Minibinder mutations at the interface with glutathione peroxidase

Target, glutathione peroxidase: MTSIYTFSARTLGGDTIGLDRYQGKVLLIVNTASQCGFTPQYAGLQKLQDDYASRGFDVLGFPCNQFGKQEPGDAEQIGSFCEKNYGVSFQMFDKIDVNGADAHPLYKYLTGEAPGLLGLEAIKWNFTKFLIGRDGTVLKRYAPLTKPESITDDIEKAL

Starting design, an 87-residue minibinder: GLTGKQAMEYFMMMSNELDKFRKRLSKKLGKKLSKDDIEIYADLFMIFMIAEIKKNPDINKKEFRKAMKRSLKKVEKIMILKAKAEQ

Co-folded model of the target and the binder:
Amino acid sequence: MTSIYTFSARTLGGDTIGLDRYQGKVLLIVNTASQCGFTPQYAGLQKLQDDYASRGFDVLGFPCNQFGKQEPGDAEQIGSFCEKNYGVSFQMFDKIDVNGADAHPLYKYLTGEAPGLLGLEAIKWNFTKFLIGRDGTVLKRYAPLTKPESITDDIEKAL
Amino acid sequence: GLTGKQAMEYFMMMSNELDKFRKRLSKKLGKKLSKDDIEIYADLFMIFMIAEIKKNPDINKKEFRKAMKRSLKKVEKIMILKAKAEQ
Repeated sequence: MTSIYTFSARTLGGDTIGLDRYQGKVLLIVNTASQCGFTPQYAGLQKLQDDYASRGFDVLGFPCNQFGKQEPGDAEQIGSFCEKNYGVSFQMFDKIDVNGADAHPLYKYLTGEAPGLLGLEAIKWNFTKFLIGRDGTVLKRYAPLTKPESITDDIEKAL
Repeated sequence: GLTGKQAMEYFMMMSNELDKFRKRLSKKLGKKLSKDDIEIYADLFMIFMIAEIKKNPDINKKEFRKAMKRSLKKVEKIMILKAKAEQ
């Protein structure tokens, strides 16, 4: 039986870390825009991080550009935009694929555990969210258009 | 096709219209929508909008607003039928 703790991912800084470092925490795993500066979604995610970090909660951001013909962003551009524009304090990772044969193993797992109405079609849009319990299991998936602030009750229940 | 900037702008337009739609649907059904219903119609709206963008890959803002209206009319019909089936 696989949990999120069996996976690893590369941070924006270039280090590969195991997700087992998040054991015991409630997590919100989100595929984000490669240009993180354009949406209130980032502000909402940061507020969740700010409100719940001291209670064992973290947001994990995974940039992707599988929606539309987004202009390419690399790790350097993503880091520069986030640092310059927002002061994002939650962990951002290197850009990944979230759908298809080349999808990152973490995302194959997440979509298998909580596919939603569309399954893989909905994950192609930025800001699909997965709530992870303290034991590393997937509790719930939220659609891209679901605002981060609407998730607070579910976070409270998982804490 | 859409640039990354256009996609983010249109995403924000969709999010705002969905908030308005939630209030209208809640009033029309006479009840507070469940979290499950909210996720269902958010997914349905995305399905219909993906179809609209596939039909018009160079969709401009005015056309996008019209596509949102068409898509939300479809979502509304589905959600009303779902609510009737649950009575």

The site consisted mostly of target loops, with a hydrophobic centre formed by W125, F127, P144 and L145. Binder helix 1 lay across this centre and reached target T39 and P40. Helix 2 covered it alongside, extending to target L117 and L118 and to the charged R141, D153 and D154. Helix 3 made no steady contact with the target. All structures and outcomes described here were computed, and none was measured in an experiment.

Each step applied one or two binder mutations to the incumbent, meaning the best design up to that point, and was judged against it.

In step 1, the binder acquired A83F, and the complex was predicted to be about as stable as before. Position 83 sat in helix 3, where neither alanine nor phenylalanine kept in touch with the target, so the added ring apparently had no target surface to bury. A salt bridge appeared elsewhere, between binder D36 and target K140, without a noticeable benefit. The starting design remained the incumbent.

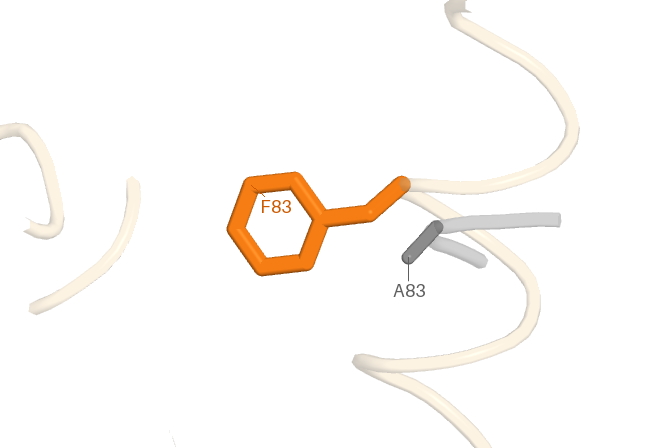
A83F is shown with the old side chain in gray and the new one in orange, with no target residue (blue in these close-ups) near enough to be drawn. Dashes in these pictures mark polar contacts in a single prediction; a bond that most other predictions lack is treated as absent in the text.

In step 2, the M12L+D43S variant was predicted to bind about as tightly as the incumbent. In helix 1, binder M12 had rested against target T39 and P40, whereas leucine reached only T39. In helix 2, serine stayed against target L117 but gave up the aspartate's hydrogen bond to that residue's backbone and its salt bridge with target R141. Binder I47 also lost target L118. These contacts seemed dispensable, although one mutation could have offset the other. Neither was kept.

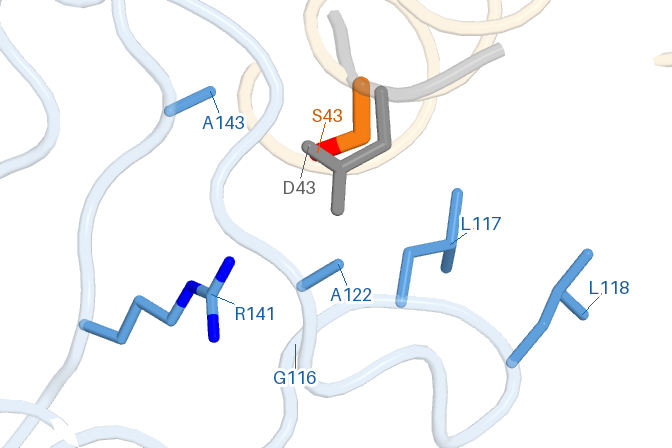
D43S is shown with target G116, L117, L118, A122, R141 and A143.

At step 3, S34T was expected to leave the strength of the complex essentially unchanged. The mutation added a methyl group in the loop before helix 2, where neither residue engaged the target consistently. Elsewhere, binder I47 picked up target L117 while binder M8 lost target F127, plausibly an even trade. The incumbent stayed.

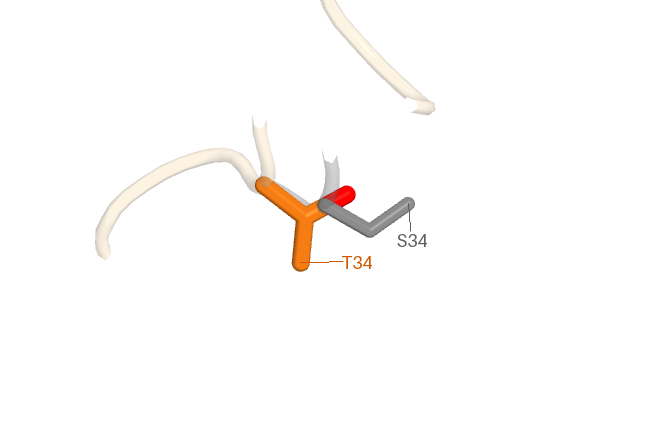
S34T is shown with no target residue close enough to be drawn.

D43G, in step 4, was predicted to be detrimental to binding relative to the incumbent. Binder D43 had touched target L117, hydrogen-bonded to its backbone and paired with target R141. The glycine variant could not be placed reliably on the target, so its contacts were unknown. Since serine had been tolerated in step 2, loss of charge seemed an incomplete explanation. Glycine removes the side chain altogether and favors helices poorly, and either could have mattered. The mutation was dropped.

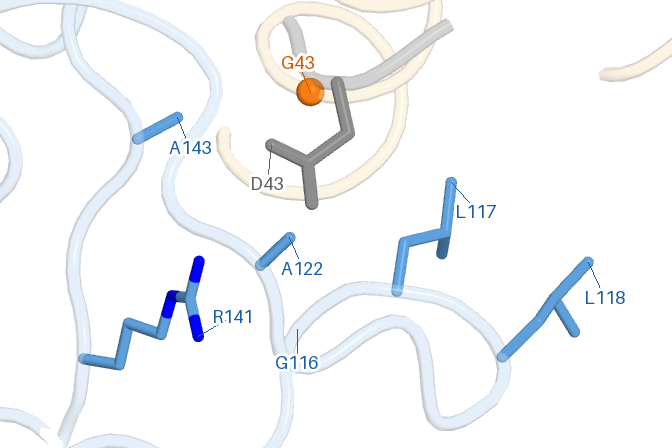
D43G is shown beside target G116, L117, L118, A122, R141 and A143.

With M12Q in step 5, the modelled complex became far more stable. Glutamine kept the methionine's contact with target P40 and let go of T39. More happened elsewhere: binder L2 settled against target W125, binder M8 reached target G37, and binder D43 formed a salt bridge with target K124, while binder I47 lost target L118. The gain may therefore have come from a shift in how the whole binder sat, since the amide made no new contact of its own. The M12Q variant became the incumbent.

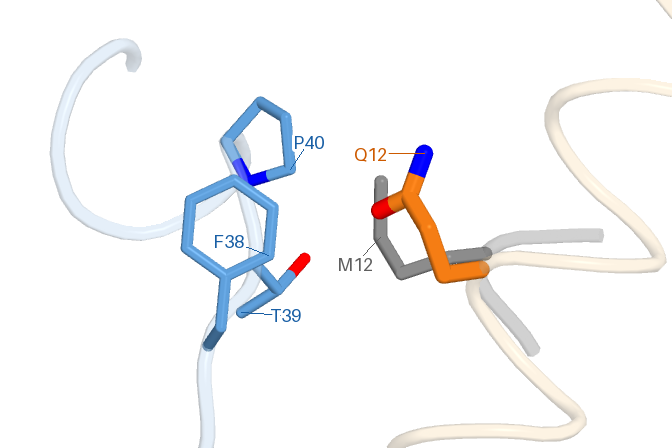
M12Q is shown with target F38, T39 and P40.

In step 6, the I40M+I50Y variant was predicted to bind far less tightly than the incumbent. Both positions lay in helix 2. Binder I40 had leaned on target L117, which methionine only grazed. Binder I50 had rested on target W125, and tyrosine touched both K124 and W125. Binder M46 gained a backbone hydrogen bond to target W125, but binder L2 and F11 lost their packing against it, and binder D43 lost its hydrogen bond to target L117. The bulky ring may have disturbed the fit around the tryptophan, though the two mutations' effects could not be separated. Both were discarded.

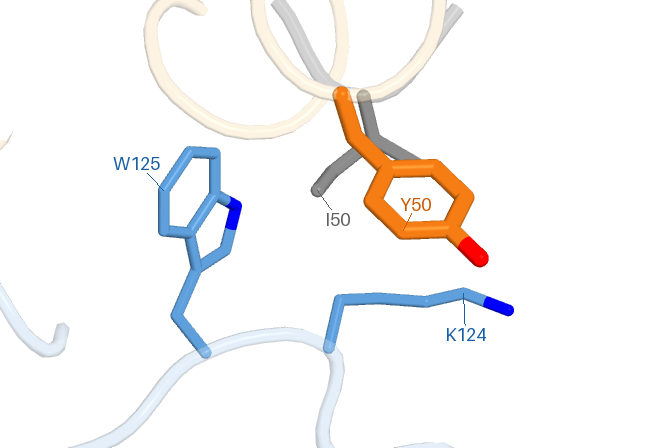
I50Y is shown with target K124 and W125.

At step 7, A7S+A42Q was expected to weaken the complex greatly. Binder A7 in helix 1 had just brushed target F67, G68 and W125, and binder A42 in helix 2 had lightly touched target A143 and L145. No dependable binding arrangement emerged for the variant. A lightly touching alanine can mark a spot with little room for anything larger or more polar, which may have been true of either position. The pair was not carried forward.

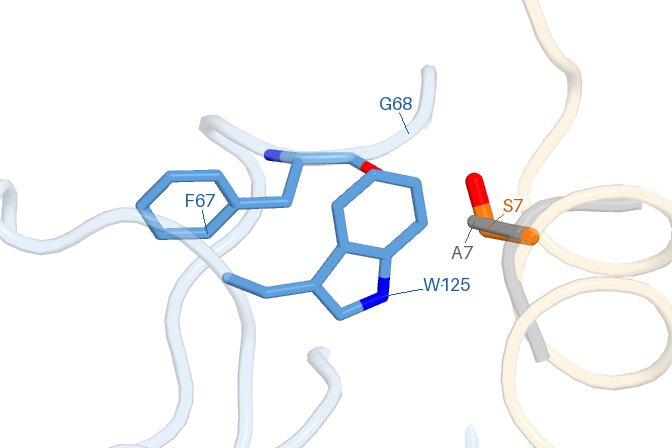
A7S is shown laid onto the earlier design's pose, with target F67, G68 and W125.

I80K, in step 8, was computed to be detrimental to binding. Neither isoleucine nor lysine at this helix 3 position had a lasting target contact, though binder M14 lost its packing against target W125. The contacts offered no direct explanation; replacing a hydrophobic side chain with a charged one may have unsettled the binder's own fold. The incumbent was retained.

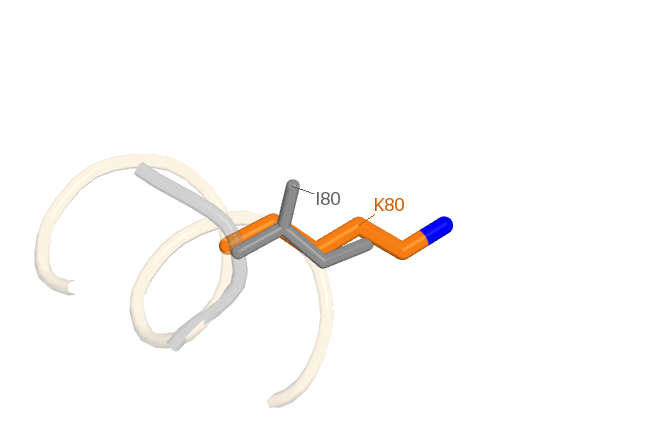
I80K is shown with no target residue near enough to be drawn.

Once the binder acquired G4A in step 9, the predicted complex was far less stable. Binder G4, at the start of helix 1, had made a backbone-to-backbone hydrogen bond with target K69. Alanine lost that bond and only skimmed target Q35. Binder L2 came off target W125, binder I40 came off target L117, and binder D43 switched from target K124 to R141, while binder I47 regained target L118. Glycine lets two backbones approach closely, and even a methyl group probably obstructed this. G4 was kept.

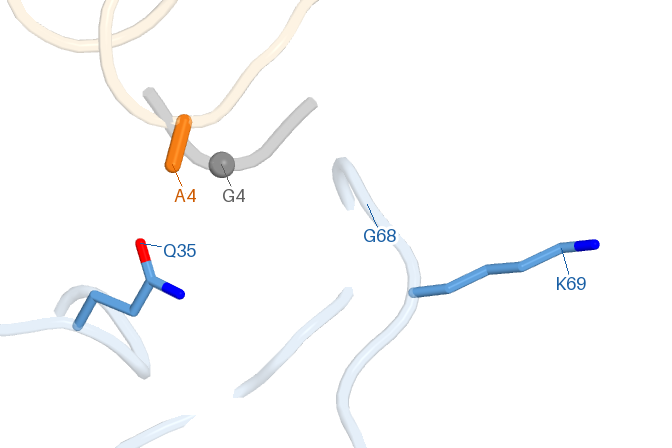
G4A is shown with target Q35, G68 and K69.

In step 10, the M8Q variant was predicted to bind less tightly than the incumbent. In helix 1, binder M8 had nestled among target A33, G37, T39 and F127. Glutamine kept A33 and G37 and added a hydrogen bond to the backbone of target Q35, but lost T39 and F127. An amide must shed water to enter such a recess, and the new bond apparently did not repay that cost and the lost packing. The mutation was set aside.

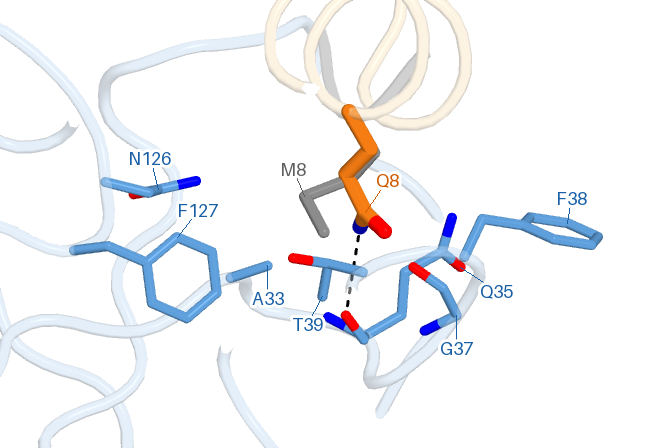
M8Q is shown with target residues including A33, Q35, G37, T39 and F127.

At step 11, D43V was expected to weaken the complex severely. In the incumbent, binder D43 touched target L117, hydrogen-bonded to its backbone and paired with target K124. With valine, the binder's position on the target was too uncertain to read contacts from. Valine has no polar side-chain group, and its branching near the backbone suits helices poorly. Taken with serine and glycine, it suggested that this position preferred a polar side chain. The incumbent was unchanged.

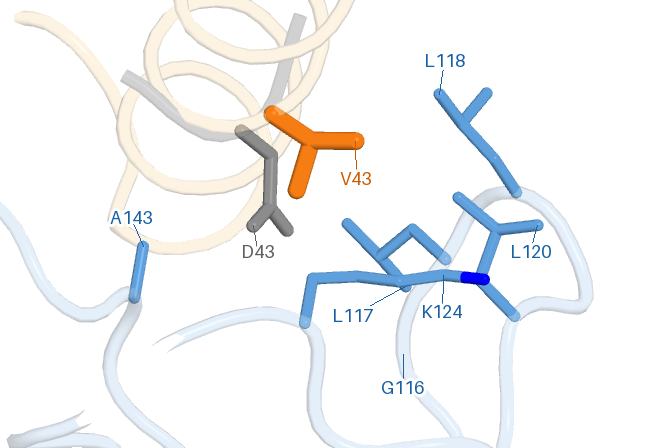
D43V is shown with target G116, L117, L118, L120, K124 and A143.

D43E, in step 12, was predicted to be beneficial for binding. Glutamate preserved the contact with target L117 and the salt bridge with target K124, but not the hydrogen bond to the L117 backbone. As no contact was added, the reason was uncertain. The longer side chain may have reached the lysine more comfortably, and glutamate also favors helices more than aspartate does. The new incumbent carried M12Q+D43E.

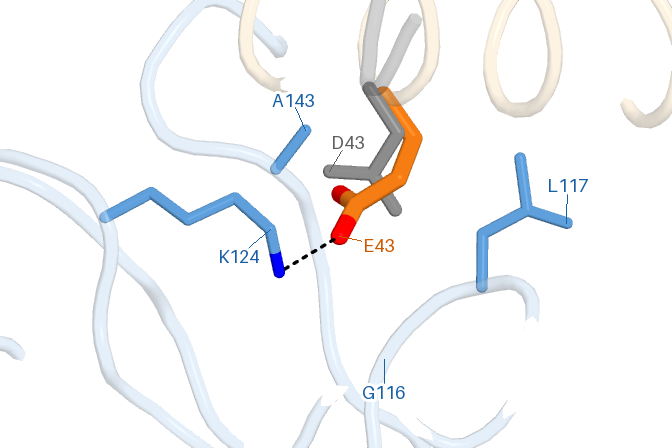
D43E is shown with target G116, L117, K124 and A143.

With L18F in step 13, the modelled complex was much less stable. Leucine and phenylalanine at this helix 1 position both lay against target L145. Further along, binder M8 gained target Q35 and C36 and binder F11 gained target F38. However, binder L2 and G4 both lost their backbone hydrogen bonds with target K69, and L2 left target W125. The larger ring may have levered the helix out of position, pulling its far end away. L18 was retained.

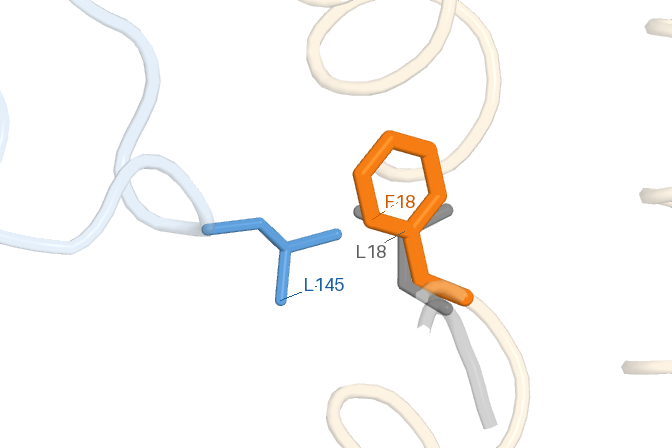
L18F is shown with target L145.

Step 14 tried M8Q on the incumbent that now carried E43, and the variant was again predicted to bind less tightly. Here methionine had touched target G37 and T39, and glutamine exchanged both for a hydrogen bond to the backbone of target Q35. The same result in two backgrounds supported the inference that nonpolar packing served this spot better than a polar bond. M8 stayed.

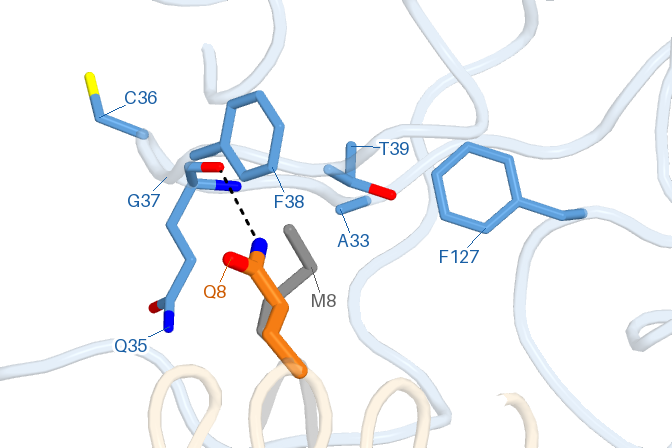
M8Q is shown with target residues including Q35, C36, G37, T39 and F127.

At step 15, Q12M+R22Q was expected to strengthen the complex. The restored methionine touched target P40, just as glutamine had. Position 22, also in helix 1, had no persistent target contact before or after. Elsewhere, binder A7 gained a backbone hydrogen bond to target W125. Neither mutation was tried alone in this background, so neither could take the credit, but the result suggested that glutamine's advantage in step 5 had depended on context. This variant became the incumbent.

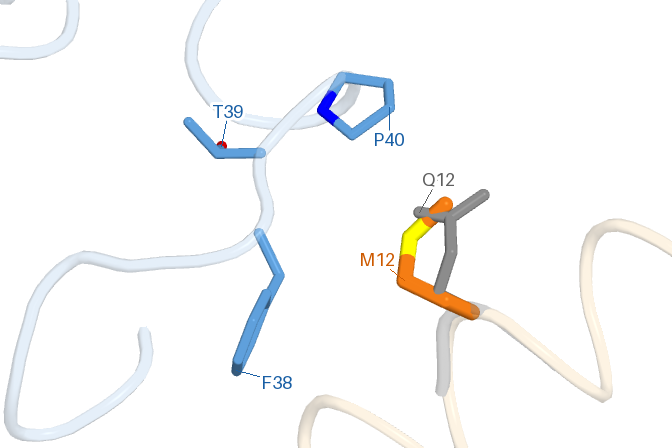
Q12M is shown with target F38, T39 and P40.

I50S+S71A, in step 16, was predicted to be strongly detrimental to binding. Binder I50 had lain against target K124 and W125; serine kept K124 but replaced the packing on W125 with a hydrogen bond. Binder L2 lost its packing on that tryptophan and binder A7 its hydrogen bond to it, while binder E43 gained target G116. Position 71 in helix 3 had no steady target contact in either form. Reduced hydrophobic cover on target W125 was a plausible cause, although a contribution from S71A could not be excluded. Both mutations were dropped.

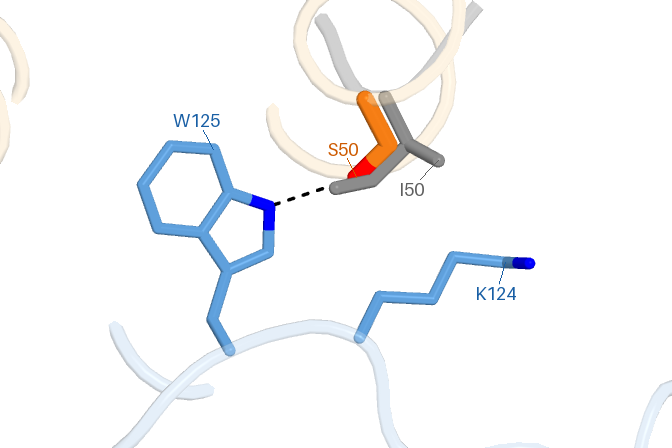
I50S is shown with target K124 and W125.

The best design overall came from step 15. With position 12 back to methionine, it differed from the start only by R22Q+D43E. It was predicted to bind far better than the starting design, and its interface was modelled with confidence.

Final design: GLTGKQAMEYFMMMSNELDKFQKRLSKKLGKKLSKDDIEIYAELFMIFMIAEIKKNPDINKKEFRKAMKRSLKKVEKIMILKAKAEQ

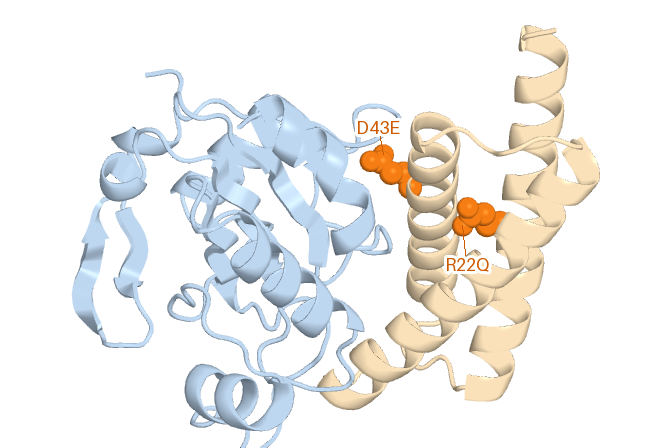
The whole final complex is shown with the target in pale blue, the binder in pale orange and the side chains that differ from the start as orange spheres.

Overall, the predictions favored a binder that enclosed target W125 and L145 in closely fitting hydrophobic side chains. Binder F11, M14 and M46 touched both, binder L2, A7, I50 and I53 gathered around W125, and binder L18 and F45 covered L145. Leucine was preferred to phenylalanine at position 18, and methionine to glutamine at position 8. Glycine was favored at position 4, where the binder backbone met target K69. Position 43, beside target L117, suited a polar side chain and did best with glutamate, although its salt bridge with target K124 was absent from the final model. Position 12 showed no consistent preference. Around the rim, binder D19 paired with target K147, binder K35 with target D153 and D154, and binder E39 hydrogen-bonded to target A143 and T146, though no mutation tested these contacts.

The predictions argued against added bulk at binder positions 4 and 18, glycine or valine at 43, trading packing for a hydrogen bond at 8, and lysine at 80, even though that position lay outside the interface. Tyrosine or serine at 50, methionine at 40 and larger polar residues at 7 and 42 also warranted caution, with less certainty because each was tried only as part of a pair.